# Side-chain substitutions in a minibinder against a flagellar operon protein

The target is a flagellar operon protein from Oceanobacillus, or possibly one domain of it.

Target sequence: MVRPIQPIVPPISQEQHIQKAAPKKGAISFRDILQNQQELTISKHAAERMQERNIQLSNQEWQSIQEKVKEAKQKGVKDALVVIDGNAMVVSVKNNTVITALNQSEADKKVFTNIDGTILL

Starting binder sequence: SSEFFDPELTKEEVEDAMKILRPLVEGAGPELVQKYQQLKQKFRNAGDDIDPDEFMDELEELLEEVLRR

Backbone model:
């Protein structure tokens, strides 16, 4: 069994690497922890394909994707195709991970009737 | 930001992508179903020798064909 390697993870727990990016408040992380526990991970593969394919998501788009993936997870969706601004993202909802991203300018024109979870933004 | 794109793609995540792709392929016609089945068998035969990035690129090519149709 192989886990993804997280380069900034201390030996104690994974949630603390997120808190290091957070500011110096004594309750530094309660809002940040809530967001980070729900935050999608972008695989290295997906990140490289986004760069190669010039796929850029605004912070607002990213937040919308995260909220919709959270809703999908609560409804029992395990896997999703997210269509946003003419791009498609393949997401493992159960693993909270973006697996890859593609340019797909015609994705808005297709009906995806056989998918467990299509997220259209 | 881009500097937080870190974990390597895993075999499990490739399997998840194949599950996402399956219903899309089934809606796109028998030629694409056959390509999907060939990729699935290739994935199964490779076992732990699979290169997840290379295999995912093959799935992406298939997905692009599906979305184009």
């Amino acid at each position: 069994m192989v886990r993804p390697i997280q380069p900034i993870v201390p030996p104690i727990s994974q949630e603390q690497h997120i808190q290091k990016a957070a500011p110096k408040k004594g309750a530094i992380s309660f809002r940040d922890i809530l967001q980070n526990q729900q935050e999608l991970t972008i695989s290295k593969h997906a990140a490289e394909r986004m760069q190669e394919r010039n796929i850029q998501l605004s912070n607002q788009e990213w937040q919308s994707i995260q909220e919709k993936v959270k809703e999908a997870k609560q409804k029992g969706v395990k896997d999703a195709l997210v269509v946003i601004d003419g791009n498609a993202m393949v997401v493992s909802v159960k693993n909270n991970t973006v697996i890859t991203a593609l340019n797909q300018s015609e994705a808005d024109k297709k009906v995806f009737t056989n998918i467990d979870g299509t997220i259209l933004l | 930001s881009s500097e937080f794109f870190d974990p390597e793609l895993t075999k499990e995540e490739v399997e998840d992508a194949m599950k996402i792709l399956r219903p899309l392929v089934e809606g796109a016609g028998p030629e694409l179903v056959q390509k999907y089945q060939q990729l699935k068998q290739k994935f199964r035969n490779a076992g732990d020798d699979i290169d997840p990035d290379e295999f995912m690129d093959e799935l992406e090519e298939l997905l692009e064909e599906v979305l184009r149709r």

All structures and binding outcomes here are computed predictions, and none has been measured experimentally.

## The strand surface and the basic helix

The first trial combines Ile20→Val in binder helix 1 with Leu67→Phe in helix 3. Ile20 rests on target Asp79 and Ala80, and Leu67 on target Gln104 and Phe112. With both introduced, the predicted verdict for binding is improvement, and the variant becomes the running best. Val20 adds target Leu81 and Val90 to its neighbours, while Phe67 also reaches target Leu81, Ala88 and Ala107. The ring probably covers this largely nonpolar patch more fully, although neither substitution is tested alone.

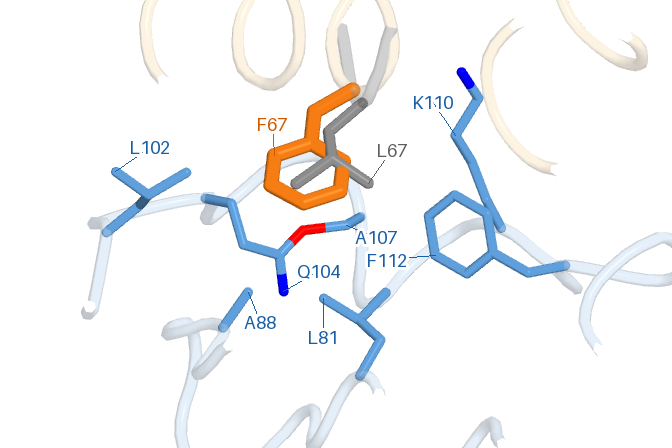
Leu67→Phe among target Leu81, Ala88, Gln104, Ala107 and Phe112, with the old side chain gray, the new one orange and target residues blue. Throughout, dashed lines are the polar contacts of just the one model drawn; a bond that most other predictions lack is treated as absent in the text.

Next come Lys19→Arg in helix 1 and Glu60→Ile in helix 3. Lys19 lies near the like-charged target Lys94, while Glu60 hydrogen-bonds to target His45 and Thr100 and forms a salt bridge with Arg53. These changes in the binder are predicted to weaken binding greatly and are discarded. Arg19 pairs with target Asp79, but Ile60 merely packs against target Arg49, Thr100 and Leu102. Removing a carboxylate from this polar, basic site is the likelier cause.

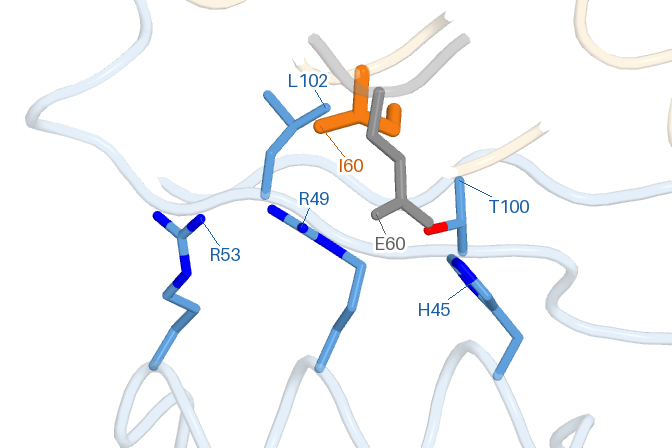
Glu60→Ile beside target His45, Arg49, Arg53, Thr100 and Leu102.

Lys19→Arg is then paired with Glu8→Lys, in the binder's N-terminal loop. Glu8 forms a salt bridge with target Lys44, and Lys19 sits near target Lys94. The variant's modelled interaction loses strength against the running best, which stays in place. Arg19 again finds target Asp79, whereas Lys8 has no lasting partner. The charge reversal plausibly costs an attraction to the target's basic helix.

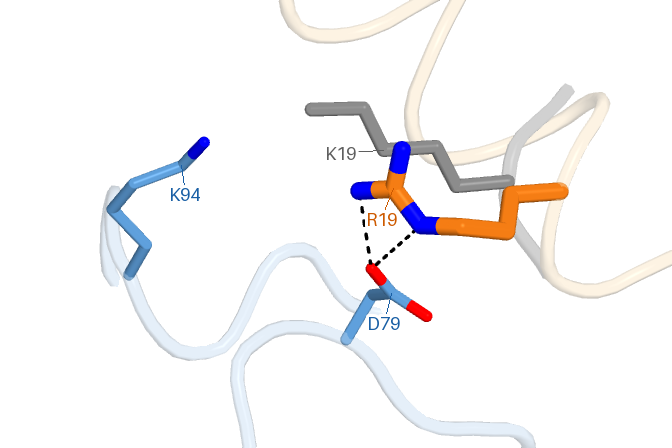
Lys19→Arg with target Asp79 and Lys94.

The following trial makes Asp16→Gln in helix 1 and Phe67→Trp. Asp16 bonds to target Ser92 and Lys94 but lies close to the like-charged Asp79, and Phe67 covers the patch around target Leu81 and Phe112. If both are introduced, essentially no change in binding is expected, so neither is kept. Gln16 retains the Ser92 hydrogen bond and adds one to the backbone of target Lys78. Trp67 shifts to target Leu102, Asn103 and Gln104, perhaps because it is too large for the original site. A gain and a loss could be cancelling.

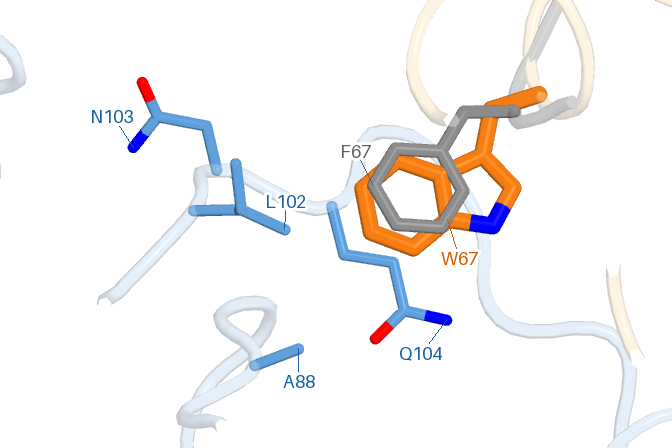
Phe67→Trp near target Ala88, Leu102, Asn103 and Gln104, with the old binder laid onto the new pose.

Glu12→Asn, in helix 1, is tried with Lys19→Arg. Both old residues lie by target Lys94, Glu12 as its salt-bridge partner and Lys19 as a like charge. This pair is predicted to leave binding much as it is and is not adopted. Asn12 loses touch with the target, while Arg19 bridges to Asp79, so one ion pair may offset the other. Arginine is evidently tolerated at 19, which points to positions 60 and 8 for the earlier losses.

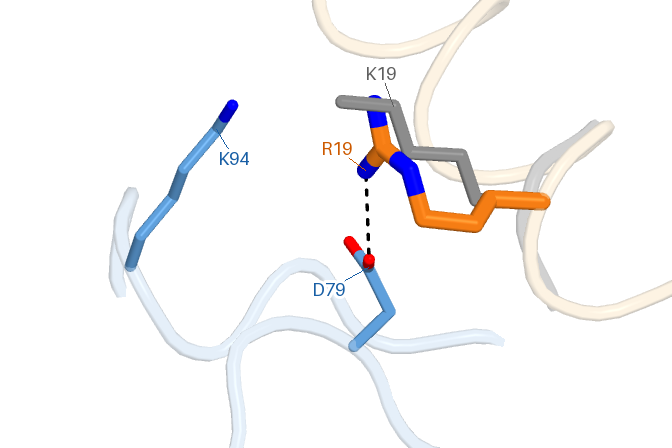
Lys19→Arg shown against target Asp79 and Lys94.

## The N-terminal loop and the flanking helices

Asp6→Gly in the binder's loop accompanies Pro23→Ala in helix 1. Asp6 lies against target Lys44, and Pro23 against target Asn114. The computed interaction gains strength, and this variant takes over as the running best. Gly6 only grazes target Ile42, Ser43 and Lys44, and Ala23 sits lightly on Asn114 and Ile115, while binder Phe4 now reaches target Ala47. The contacts explain little of the gain. Glycine may let the loop settle, or alanine may give a more regular helix than proline.

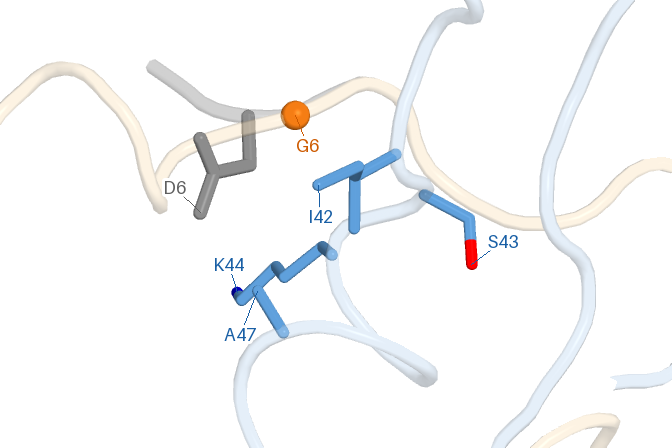
Asp6→Gly beside target Ile42, Ser43, Lys44 and Ala47.

The next trial introduces Glu26→Asp in helix 1 and Glu60→Arg. Glu26 brushes target Asn114, and Glu60 bonds to target His45, Thr100 and Arg53. The predicted verdict is severe impairment, and both are dropped. The variant cannot be placed on the target with confidence, so its contacts are unknown. A long cation facing target Arg49 and Arg53 is a more plausible cause than a shortened acid at the periphery.

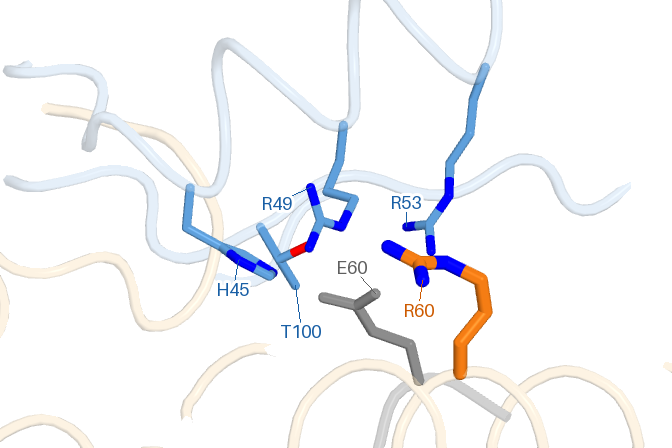
Glu60→Arg near target His45, Arg49, Arg53 and Thr100, with the variant laid onto the earlier design's pose.

Pro7→Leu in the loop is combined with Ala17→Gly in helix 1. Pro7 touches target Thr41 and shares a backbone hydrogen bond with Lys44, while Ala17 rests on target Ile99. These substitutions are predicted to weaken binding and are not carried forward. Leu7 keeps the backbone bond but leaves Thr41, and Gly17 scarcely meets target Val90 and Ile99. Glycine both removes a packing methyl group and tends to destabilize helices, which may account for the loss.

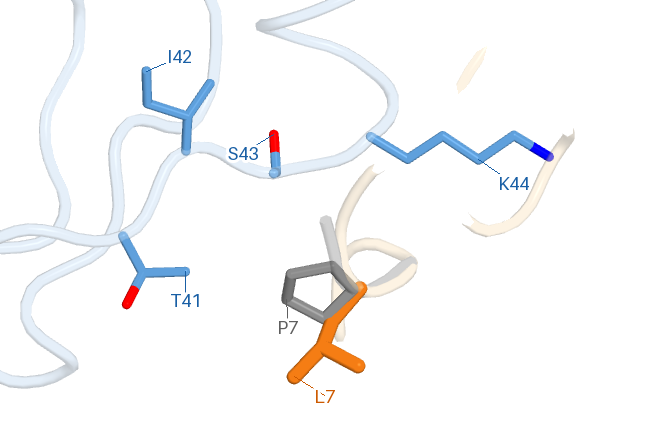
Pro7→Leu alongside target Thr41, Ile42, Ser43 and Lys44.

Leu32→Phe in helix 2 is tested with Glu60→Asp. Leu32 has no persistent target contact, whereas Glu60 engages target His45, Thr100 and Arg53. The modelled interaction roughly keeps the strength of the running best, which is retained. Phe32 also stays clear of the target. Asp60 preserves the hydrogen bonds and pairs with target Arg49, while binder Glu64 takes up Arg53. Alongside the isoleucine and arginine variants, this suggests that negative charge matters more than length at 60.

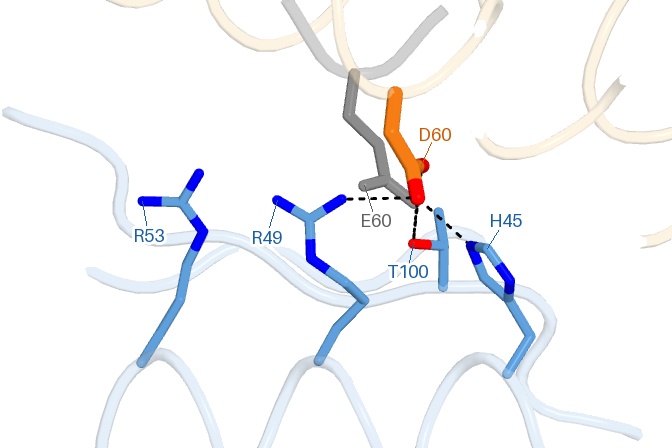
Glu60→Asp with target His45, Arg49, Arg53 and Thr100.

## Around target Asp79, His45 and Leu102

Asp16→Ala is now joined with Lys19→Arg. Asp16 hydrogen-bonds to target Ser92 while pressing against the like-charged Asp79, which Lys19 only skims. With both in place, binding is predicted to improve, giving a new running best. Ala16 makes slight contact with target Asp79 and Ile99, and Arg19 forms its salt bridge with Asp79. Removing an acid and supplying a cation may work together here, since neither Gln16 nor Arg19 brought a net gain in earlier combinations.

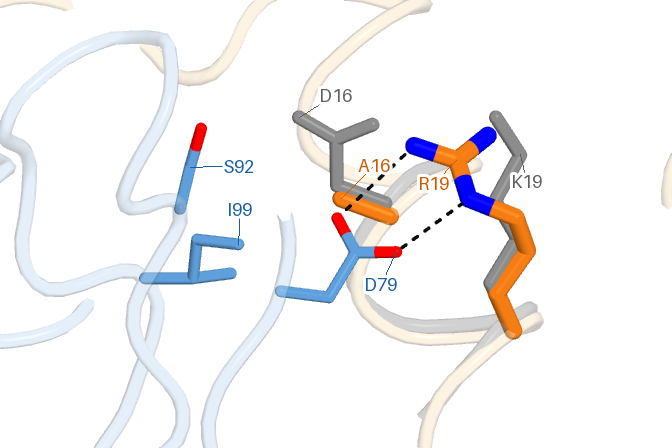
Asp16→Ala and Lys19→Arg near target Asp79, Ser92 and Ile99.

Phe4→Thr and Leu9→His both alter the N-terminal loop. Phe4 lies on target Ala47, and Leu9 nestles among target Ser43, His45 and Ile99. The changes are expected to weaken binding sharply and are set aside. Neither new residue holds a contact, and binder Pro7 loses both its packing and its backbone bond to target Lys44. More polar side chains apparently fail to anchor the loop, though the individual contributions cannot be separated.

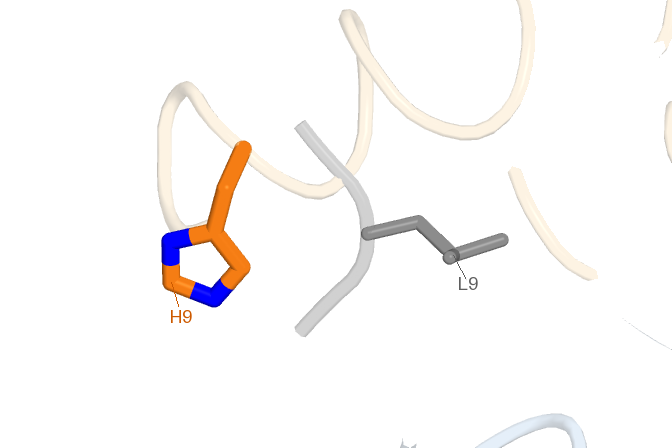
Leu9→His, with the old binder laid onto the new pose and no target residue close enough to draw.

Glu26→Leu is made together with Leu63→Met, in helix 3. Glu26 is in marginal contact with target Asn114, and Leu63 leans on target Leu102. The variant's predicted interaction is about as strong as that of the running best, so neither change is kept. Leu26 remains peripheral, and Met63 touches target Val90 as well as Leu102. Either flexible nonpolar side chain seems adequate at 63.

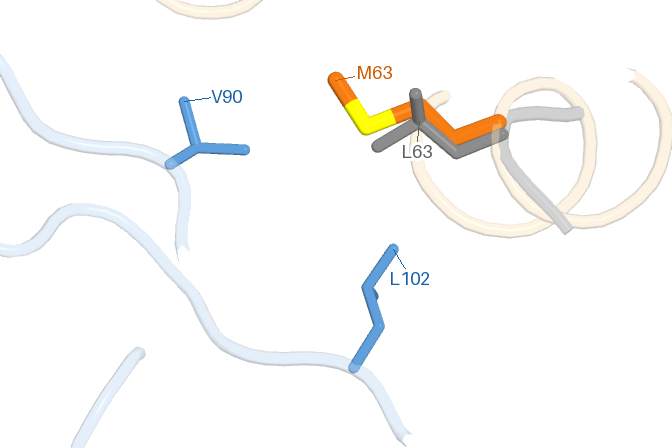
Leu63→Met against target Val90 and Leu102.

The next trial pairs Leu9→Trp with the reversion Phe67→Leu. Leu9 contacts target Ser43, His45 and Ile99, and Phe67 spans target Leu81, Ala88, Gln104, Ala107 and Phe112. The computed verdict for binding is strong impairment, and the variant is rejected. Trp9 keeps only His45, binder Pro7 again comes away from the target, and Leu67 keeps only Phe112. Excess bulk at 9 and reduced coverage at 67 may both contribute.

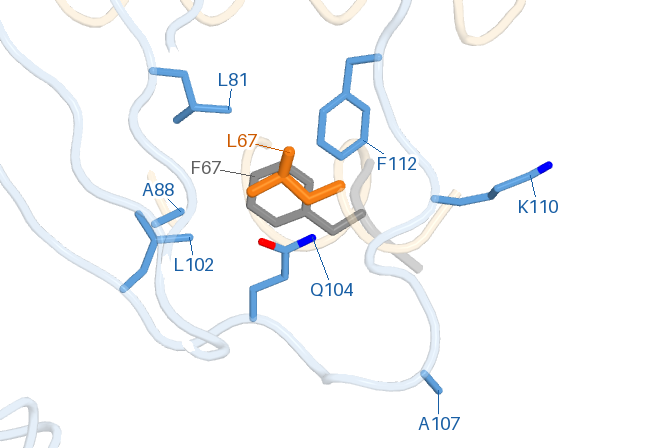
Phe67→Leu among target Leu81, Ala88, Gln104, Ala107 and Phe112.

## The margins of the interface

Pro7→Met is combined with Glu64→Gln in helix 3. Pro7 packs against target Thr41 and Ser43 and bonds to the Lys44 backbone, while Glu64 touches target Leu102. These substitutions are predicted to leave binding about the same and are not taken forward. Met7 retains only the backbone bond, and Gln64 hydrogen-bonds to the backbone of target Asn103. Proline thus appears dispensable, which makes Gly17 the likelier source of the loss seen with Leu7.

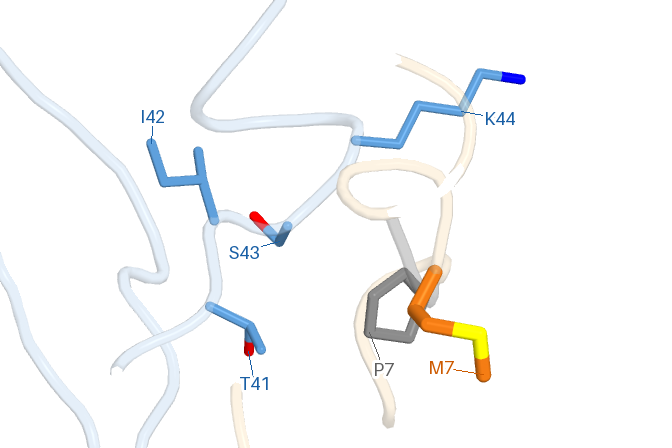
Pro7→Met beside target Thr41, Ile42, Ser43 and Lys44.

Glu13→Arg in helix 1 is tried with Asp53→Gln in helix 3. Glu13 hydrogen-bonds to target Asn95 and lies on Thr97 and Ile99, while Asp53 hydrogen-bonds to target His45, close to the like-charged Glu48. The modelled interaction loses much of its strength, and the running best stands. No reliable binding pose emerges. Arg13 might crowd its site or be repelled by target Lys94, and Gln53 might suit His45 less well, but these remain conjectures.

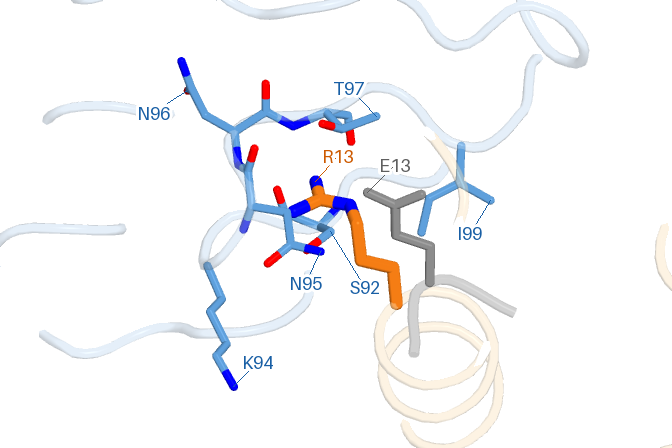
Glu13→Arg near target Lys94, Asn95, Thr97 and Ile99, with the variant laid onto the earlier design's pose.

Gly27→Arg in helix 1 is paired with Val66→Ile in helix 3. The old residues only graze target Asn114 and Lys110, respectively. If both are introduced, little change in binding is predicted, and neither is retained. Arg27 lies against Asn114, while Ile66 makes no stable contact. Both positions are probably too peripheral for these changes to matter.

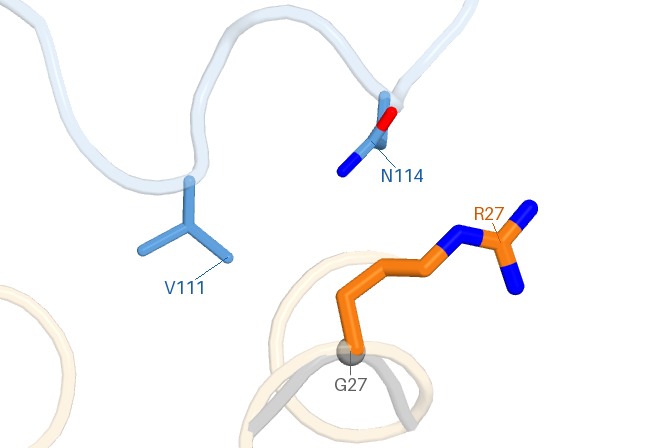
Gly27→Arg with target Val111 and Asn114.

## The interface as a whole

The best design overall carries Asp6→Gly, Asp16→Ala, Lys19→Arg, Ile20→Val, Pro23→Ala and Leu67→Phe. It is predicted to bind far better than the starting design, with a confidently modelled interface.

Final binder sequence: SSEFFGPELTKEEVEAAMRVLRALVEGAGPELVQKYQQLKQKFRNAGDDIDPDEFMDELEELLEEVFRR

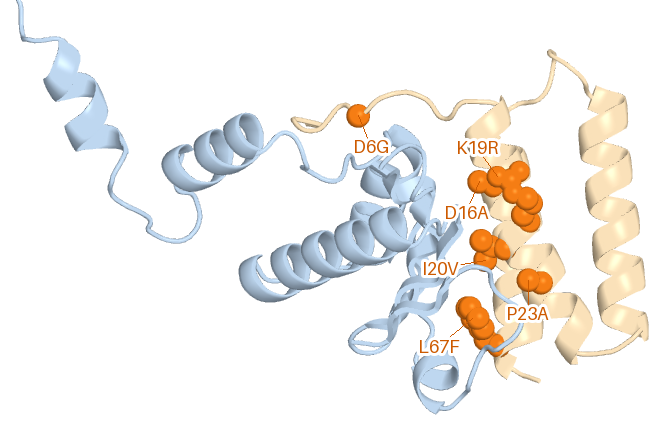
The final complex, with the target pale blue, the binder pale orange and side chains that differ from the start as orange spheres.

The predictions favor a nonpolar binder face over the target's strands. Phe67 covers the patch around target Leu81 and Phe112, with binder Val20 and Leu24 alongside, and leucine or methionine at 63 meets target Leu102. Binder Leu9, Ala17 and Met56 gather around target Ile99. Leu9, possibly helped by Phe4, appears to hold the loop where its backbone can bond to target Lys44.

Around this face, the predictions favor complementary charge: an acid at binder position 60 facing target His45, Arg49 and Arg53, Glu8 facing target Lys44, and Ala16 with Arg19 beside target Asp79. Binder Glu13 and Asp53 are best retained, and Gly6 and Ala23 are favored as a pair.

Because every trial changes two residues, the cautions are inferences. The predictions argue against isoleucine or arginine at 60, positive charge at 8 or 13, histidine or tryptophan at 9, and glycine at 17.